Changes to an antibody Fv against a HicB family protein

The target is a bacterial HicB family protein, possibly a single domain of it. The site spans one helix, the neighboring strands and the N-terminus.

Target sequence: MTYKGYTGRVEFDDEAMTFHGEVIGIRDVVTFQGKTVNELEKAFHDSVDDYLDMCKSRGEEPEKPFSGSSW

Starting Fv: VH: QVQLVQSGGEVKKPGASVKVSCKASGYISDKDIISWVRQAPGQGLEWMGWIVMGFGVKNYEQKFQGRVTMTTDTSTGTAYMELRSLTSDDTAVYYCARGLKDEELDADHVAMDVWGQGTTVTVSS VL: DIQLTQSPDSLAVSLGERATINCKSSQSLLDSDLNKNALAWYQQKPGQPPKLLIYWASRRASGVPDRFSGSGSGTDFTLTISSLQAEDVAVYYCQQNLNKTYTFGGGTKVDIK

Folding the sequences together gives this model.
């Protein structure tokens, strides 16, 4: 799944009955979760937006994990 | 108004693999869930797993862990199920089905409201 | 894992009479977050895929005739066909979705007496 150029990798935890995700390709640990597909998508978008807001508030450039095809 | 159209029947030998396709004709969302269900001759329904079309997240029934791989191609609206190391016990009709969502409750995985026509897989020596 | 036991395995009912099919779960199917019982009913005719009848234990799917109704809660559920029609000859399956893992009952064959 992708949002604003960021990629999320998601797994389903059948013990917790929850989707767990991680933004990949960046150094910071940005995670998200949801109990439904809609909640998961919202959580992913919010986590990316929060990461970008944090970078802006610190005067830091956000990492750009995959800015194009580099096969 | 979506229809699920599955690939044709197959005959396989023990130890081979089979890959069944399930193409949506009509609109299918990246958030739609495709389940795979099989039915051996004269037997009941057996759920194998599901995959979220555009998210790639999947959940396999424990019995099939290590033997099944579910994938999607979002550009064609197609889901795939591959079953490896076939035995005669895998002789069945294989169905794909779209998950019903309850919009009021924001619930997914509620049931399976649209079913493919089925794909017969026969495993014989 | 959640097991579903259907009873009877088969039944024969006269046209226009009531058919009753039971499904018992090894665990409660109440989804406490949604306050809904995570149970569905399907109809399958020979050579056809299953067709969804009921979800959330009692809610009819779109296009399903009013003679089909679902009831029950917790571990005990019932599908009722209030006035059996010739086209209702089929096998009926219950199915749970509580943990986003589906389990089917063994099926109940309904025939005309």
């Amino acid at each position: 799944m992708t949002y604003k150029g960021y990629t999320g990798r998601v797994e389903f935890d059948d013990e917790a009955m929850t989707f767990h995700g991680e933004v990949i390709g960046i150094r910071d640990v940005v995670t998200f979760q949801g109990k439904t597909v809609n909640e998961l998508e919202k959580a992913f978008h919010d986590s990316v937006d929060d990461y970008l807001d944090m970078c802006k508030s610190r005067g830091e450039e956000p990492e750009k994990p995959f800015s194009g095809s580099s096969w | 108004q979506v229809q699920l159209v599955q690939s044709g029947g197959e005959v396989k030998k023990p130890g081979a693999s089979v890959k069944v396709s399930c193409k949506a004709s009509g609109y299918i969302s990246d958030k739609d869930i495709i389940s795979w269900v099989r039915q051996a001759p004269g037997q009941g329904l057996e759920w194998m797993g599901w995959i979220v079309m555009g998210f790639g997240v999947k959940n396999y029934e424990q019995k099939f862990q290590g033997r099944v791989t579910m994938t999607t191609d979002t550009s064609t609206g197609t889901a795939y199920m591959e079953l490896r190391s076939l035995t005669s016990d895998d002789t069945a009709v294989y169905y794909c089905a779209r998950g019903l969502k309850d919009e009021e409750l924001d619930a997914d995985h509620v049931a399976m409201d649209v079913w493919g026509q089925g794909t017969t897989v026969t495993v014989s020596s | 894992d959640i097991q579903l036991t259907q009873s009877p395995d088969s039944l024969a009912v006269s046209l226009g009479e009531r058919a009753t099919i039971n499904c018992k779960s090894s665990q409660s199917l109440l989804d406490s977050d949604l306050n809904k019982n995570a149970l569905a009913w399907y109809q399958q005719k020979p050579g056809q895929p299953p067709k969804l009848l009921i979800y959330w234990a009692s809610r009819r799917a779109s296009g399903v005739p009013d003679r089909f109704s679902g009831s029950g809660s917790g571990t005990d559920f019932t599908l009722t066909i209030s006035s059996l029609q010739a086209e209702d000859v089929a096998v009926y399956y219950c199915q749970q979705n509580l943990n986003k893992t589906y389990t089917f009952g063994g099926g109940t064959k309904v025939d005309i007496k």

Every structure and effect reported here comes from computational prediction, not measurement. Numbering is sequential along each chain and follows no antibody scheme.

In the starting model, CDR-H2 and CDR-L3 cover target F12 and F19 on the strands. All three heavy-chain CDRs meet the stretch from target T36 to E41, where the helix begins. Each mutant is made from, and compared with, the parent sequence, meaning the best design so far.

Mutant 1. The changes are heavy-chain K31T and D108E. K31, in CDR-H1, touches target V37, hydrogen-bonds to N38 and forms a salt bridge with E41. D108, in CDR-H3, lies against target T36 and V37 and hydrogen-bonds to the V37 backbone. Set against the parent sequence, the mutant's predicted affinity comes out behind. E108 keeps the aspartate's contacts, while T31 touches target V37 and E41 without the lysine's polar bonds. Heavy-chain D106 also loses its hydrogen bond to target T36. These losses may outweigh new packing elsewhere, though neither change is isolated. Both are dropped.

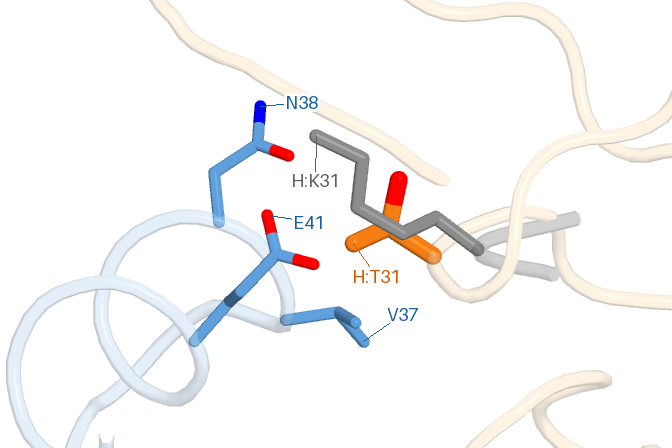
Heavy-chain K31T beside target V37, N38 and E41, with the old side chain gray, the new one orange and target residues blue. These views use one predicted model apiece and draw its polar contacts as dashes; some don't hold up in repeat predictions, and the text doesn't count them.

Mutant 2. Heavy-chain D106N is paired with light-chain K100R. D106, in CDR-H3, hydrogen-bonds to target T36 and N38, close to the like charge of E39. K100, in CDR-L3, rests on target F12 and F19 and hydrogen-bonds to the K35 backbone. Modeling suggests that the binder loses affinity. N106 now bonds to target E39 instead of T36 and N38, and R100 keeps F12 and K35 but leaves F19. Relief of charge repulsion apparently does not make up for the lost contacts, although either change could be responsible. The parent sequence stands.

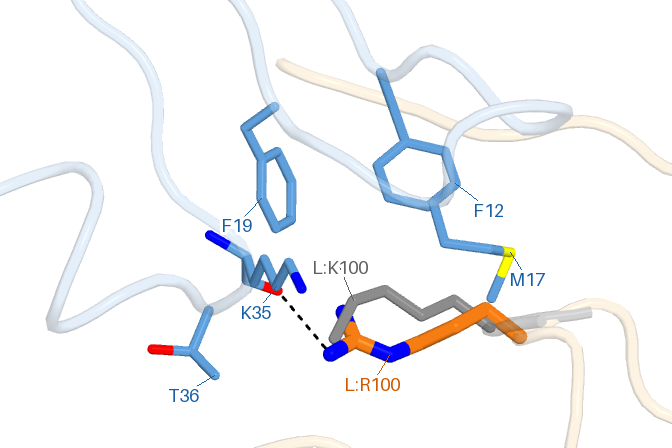
Light-chain K100R with target F12, M17, F19, K35 and T36.

Mutant 3. The changes are heavy-chain K58T and light-chain K100M. K58, in CDR-H2, only grazes target F12, while K100 contacts target F12, F19 and the K35 backbone. The result is likely a better binder than the parent sequence. T58 remains peripheral, and M100 settles against target F12 and M17, giving up F19 and the hydrogen bond. An uncharged, flexible side chain plausibly suits this nonpolar patch because it avoids the cost of partly burying a charge. The credit cannot be divided, and both changes carry forward.

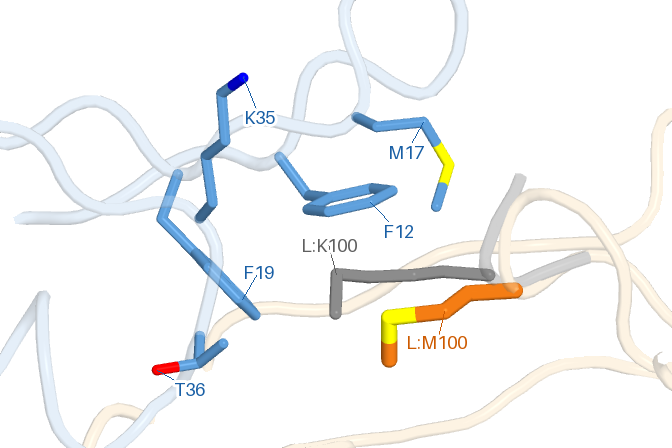
Light-chain K100M with target F12, M17, F19, K35 and T36.

Mutant 4. Heavy-chain K31L replaces the lysine that lies along target V37 and bonds to N38 and E41. This change within CDR-H1 is predicted to favor binding. L31 stays against target V37 and E41 without the polar bonds, and heavy-chain D30 gains contact with target M1. Exposed salt bridges often contribute little because water competes for the charges, so a well-fitted nonpolar contact may be worth more here. L31 joins the parent sequence.

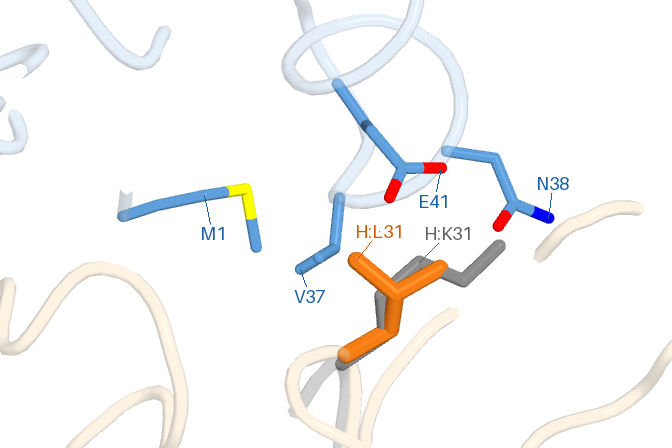
Heavy-chain K31L with target M1, V37, N38 and E41.

Mutant 5. Heavy-chain L31N puts a polar amide of similar shape where leucine meets target V37 and E41. Given this change, the mutant is expected to fall short of the parent sequence in binding. N31 still touches target V37 and adds hydrogen bonds to N38 and E41. These probably do little more than replace bonds to water, while some nonpolar surface is lost. Leucine stays.

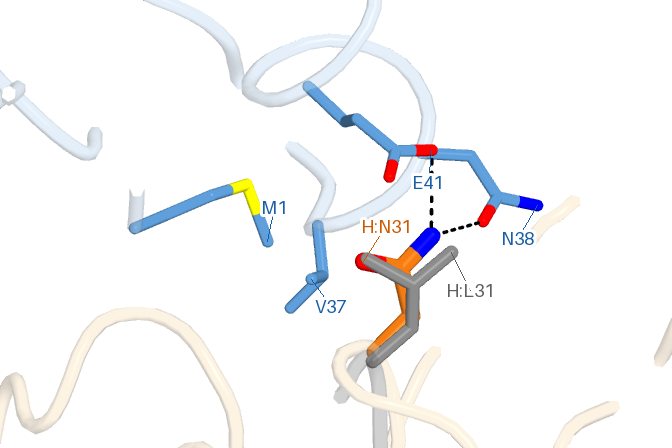
Heavy-chain L31N with target M1, V37, N38 and E41.

Mutant 6. Heavy-chain G54F adds an aromatic ring to a CDR-H2 glycine whose backbone hydrogen-bonds to that of target M1. In the model, the change greatly weakens binding. F54 reaches target M1 and F44, but the backbone bond disappears and heavy-chain F55 loses its own contact with M1. Glycine may permit a close approach or loop conformation that a large side chain prevents. G54 is retained.

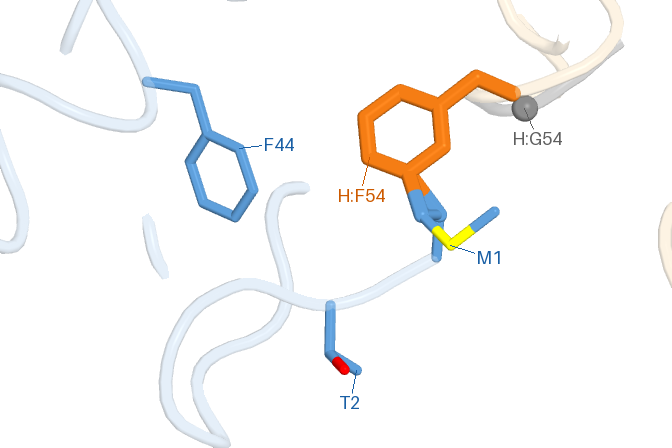
Heavy-chain G54F with target M1, T2 and F44.

Mutant 7. Heavy-chain L31F enlarges the nonpolar side chain facing target V37 and E41. The mutant's computed affinity comes out far behind that of the parent sequence. F31 touches the same residues, but heavy-chain D30, I33 and F55 lose contacts that the parent sequence makes with target M1, V37 and F44, respectively. The ring seems too bulky and may push the surrounding interface apart. The change is dropped.

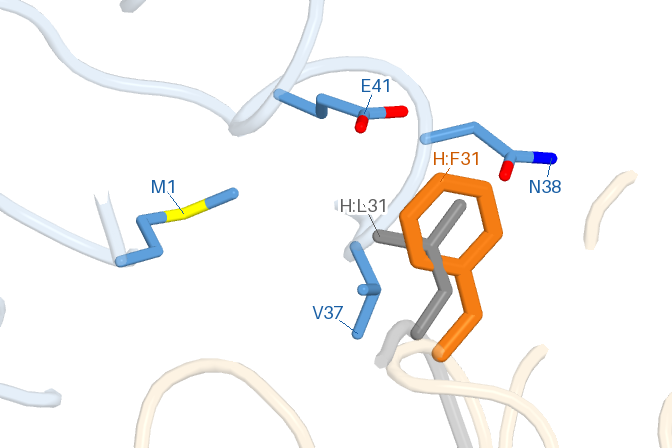
Heavy-chain L31F with target M1, V37, N38 and E41.

Mutant 8. Heavy-chain F55R and N59P both fall in CDR-H2. F55 nestles among target M1, V10, L40, E41 and F44, and N59 leans on target F12. Modeling suggests a large loss of affinity. The mutant cannot be placed reliably on the target, so its contacts are unknown. Arginine would bring a charge into a mostly hydrophobic pocket, and proline could distort the backbone. Either might explain the result, and neither is kept.

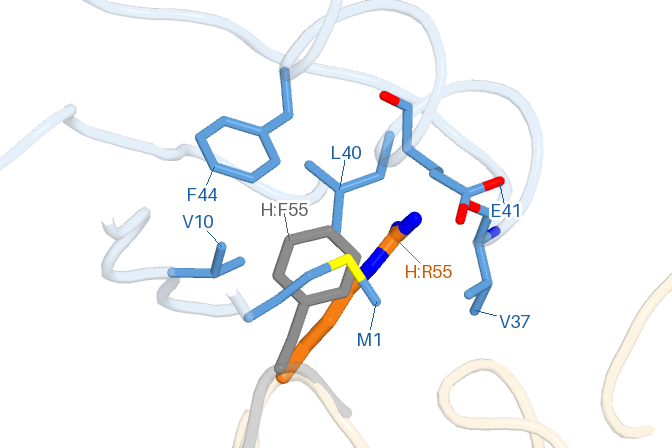
Heavy-chain F55R, with the mutant laid onto the earlier design's pose, among target M1, V10, V37, L40, E41 and F44.

Mutant 9. Heavy-chain L31I exchanges the leucine on target V37 and E41 for its isomer. This is likely a poorer binder than the parent sequence. I31 has the same partners, so the contacts do not explain the difference. Branching nearer the backbone may fit less comfortably. The parent sequence is unchanged.

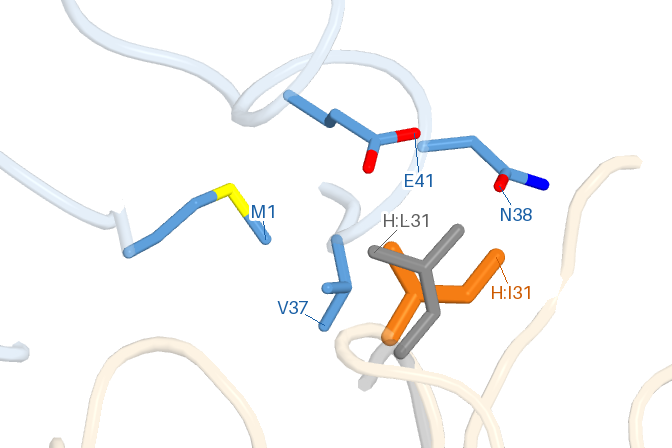
Heavy-chain L31I with target M1, V37, N38 and E41.

Mutant 10. Heavy-chain D106M removes the carboxylate that hydrogen-bonds to target T36 and N38 and sits near E39. This change within CDR-H3 is predicted to strongly disfavor binding. M106 merely brushes target T36, and the hydrogen bonds are gone. As with the mutant containing D106N, the bonds at the start of the helix appear to matter more than repulsion from E39. D106 stays.

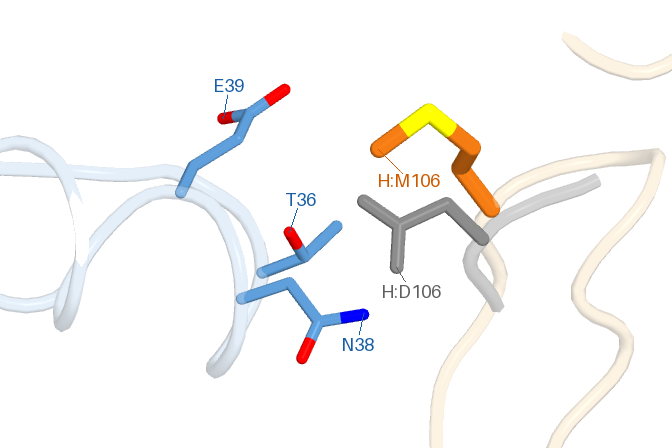
Heavy-chain D106M with target T36, N38 and E39.

Mutant 11. Heavy-chain H109M alters a CDR-H3 residue that has no persistent contact with the target. Given this change, the mutant is expected to surpass the parent sequence in binding. M109 does not engage the target either, but light-chain M100 now reaches target F19. The effect is presumably indirect, perhaps a shift in how CDR-H3 and CDR-L3 sit together. M109 carries forward.

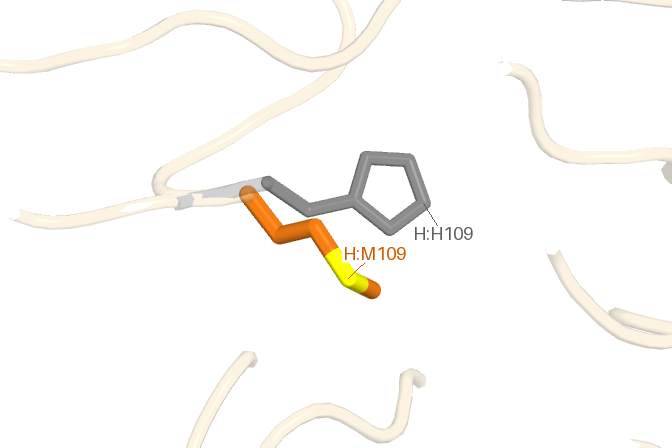
Heavy-chain H109M, with no target residue close enough to be drawn.

Mutant 12. Heavy-chain G54R places a long, positive side chain on the glycine that pairs with the backbone of target M1. The change sharply weakens predicted binding. R54 touches target M1 and forms a salt bridge with E41, but the backbone bond is lost, as is the contact of heavy-chain D30 with M1. Together with G54F, this suggests that new side-chain contacts here do not compensate for disturbing the backbone pairing. Glycine is kept.

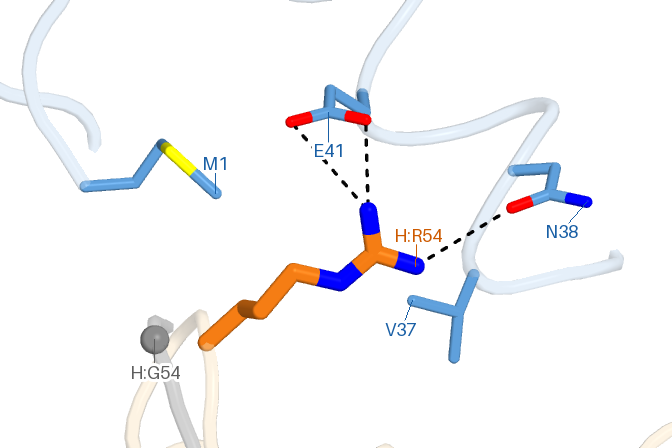
Heavy-chain G54R with target M1, V37, N38 and E41.

Mutant 13. Heavy-chain E103G removes a CDR-H3 side chain that only skims target N38. Set against the parent sequence, the modeled affinity comes out behind. G103 makes no lasting contact, and heavy-chain D106 sits less closely against target N38. Glycine may loosen the loop that positions D106. The change is not adopted.

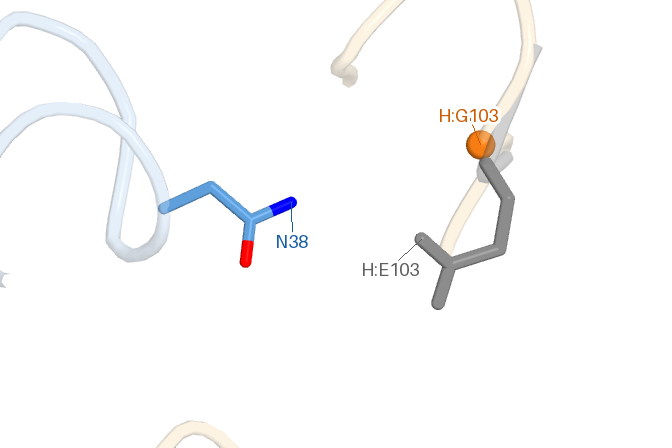
Heavy-chain E103G with target N38.

Mutant 14. The changes are heavy-chain D30F and D108H. D30, in CDR-H1, touches target M1, while D108 contacts target T36 and V37 and hydrogen-bonds to the V37 backbone. Modeling suggests that the binder loses a great deal of affinity. F30 still meets target M1, but H108 keeps only its packing against V37. A carboxylate suits the free backbone NH groups at the start of a helix, so its loss is a plausible cause, though D30F may contribute. Both changes are dropped.

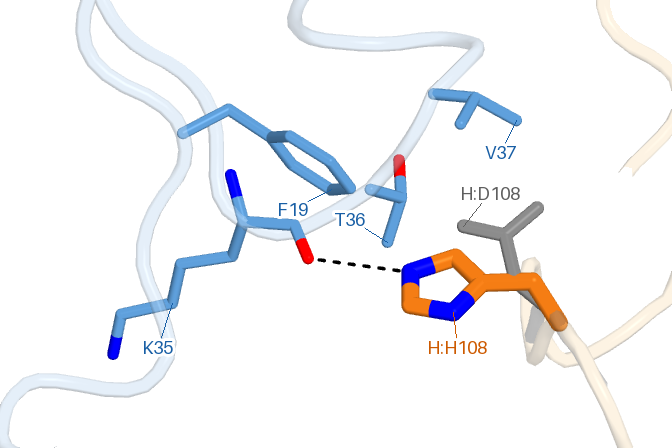
Heavy-chain D108H with target F19, K35, T36 and V37.

Mutant 15. Heavy-chain L31K returns the starting lysine to the position where leucine touches target V37 and E41. The mutant is likely a poorer binder than the parent sequence. K31 regains the hydrogen bond to target N38 and the salt bridge with E41, while heavy-chain D30 loses target M1. This mirrors mutant 4 and again suggests that leucine's fit outweighs those polar bonds. L31 remains.

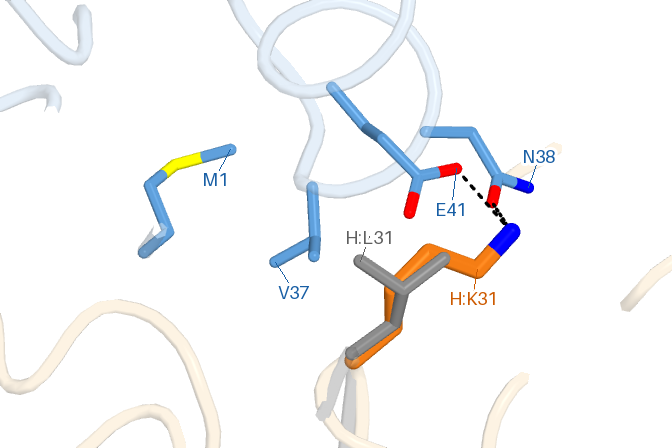
Heavy-chain L31K with target M1, V37, N38 and E41.

The best design overall is mutant 11, which carries heavy-chain K31L, K58T and H109M with light-chain K100M. It is predicted to bind far better than the starting Fv, and its interface is modeled with confidence.

Final Fv: VH: QVQLVQSGGEVKKPGASVKVSCKASGYISDLDIISWVRQAPGQGLEWMGWIVMGFGVTNYEQKFQGRVTMTTDTSTGTAYMELRSLTSDDTAVYYCARGLKDEELDADMVAMDVWGQGTTVTVSS VL: DIQLTQSPDSLAVSLGERATINCKSSQSLLDSDLNKNALAWYQQKPGQPPKLLIYWASRRASGVPDRFSGSGSGTDFTLTISSLQAEDVAVYYCQQNLNMTYTFGGGTKVDIK

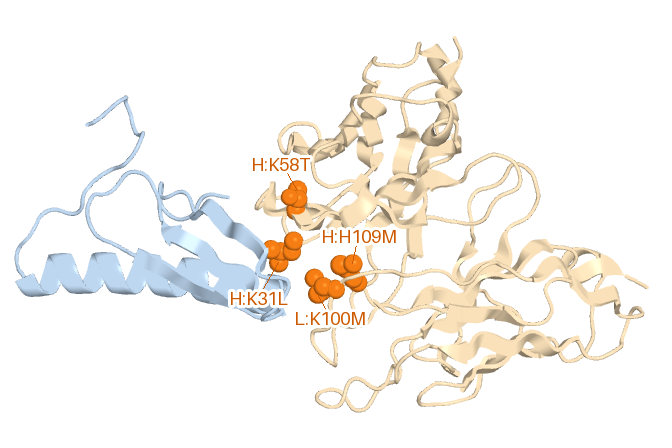
The whole final complex, with the target pale blue, the binder pale orange and the side chains that differ from the start as orange spheres.

Against this target, the predictions favor largely nonpolar cover for the hydrophobic surface. Heavy-chain F55 occupies the pocket lined by target M1, V10, L40 and F44. Heavy-chain W50, V52 and V57 join light-chain M100 over the patch formed by target F12, M17 and F19. Beside target V37, heavy-chain position 31 does best with leucine, ahead of polar, charged, beta-branched or aromatic alternatives.

The favored polar contacts lie at the start of the helix and at the N-terminus. They call for aspartates at heavy-chain 106 and 108, facing target T36 to N38, and glycine at heavy-chain 54, pairing with the target M1 backbone. Away from direct contact, methionine is preferred to histidine at heavy-chain 109.

In the heavy chain, the predictions argue against bulk at 54, an aromatic ring at 31, glycine at 103 and loss of the carboxylate at 106. Evidence from paired changes also cautions, less firmly, against arginine at 55, proline at 59 and replacing the aspartate at 108.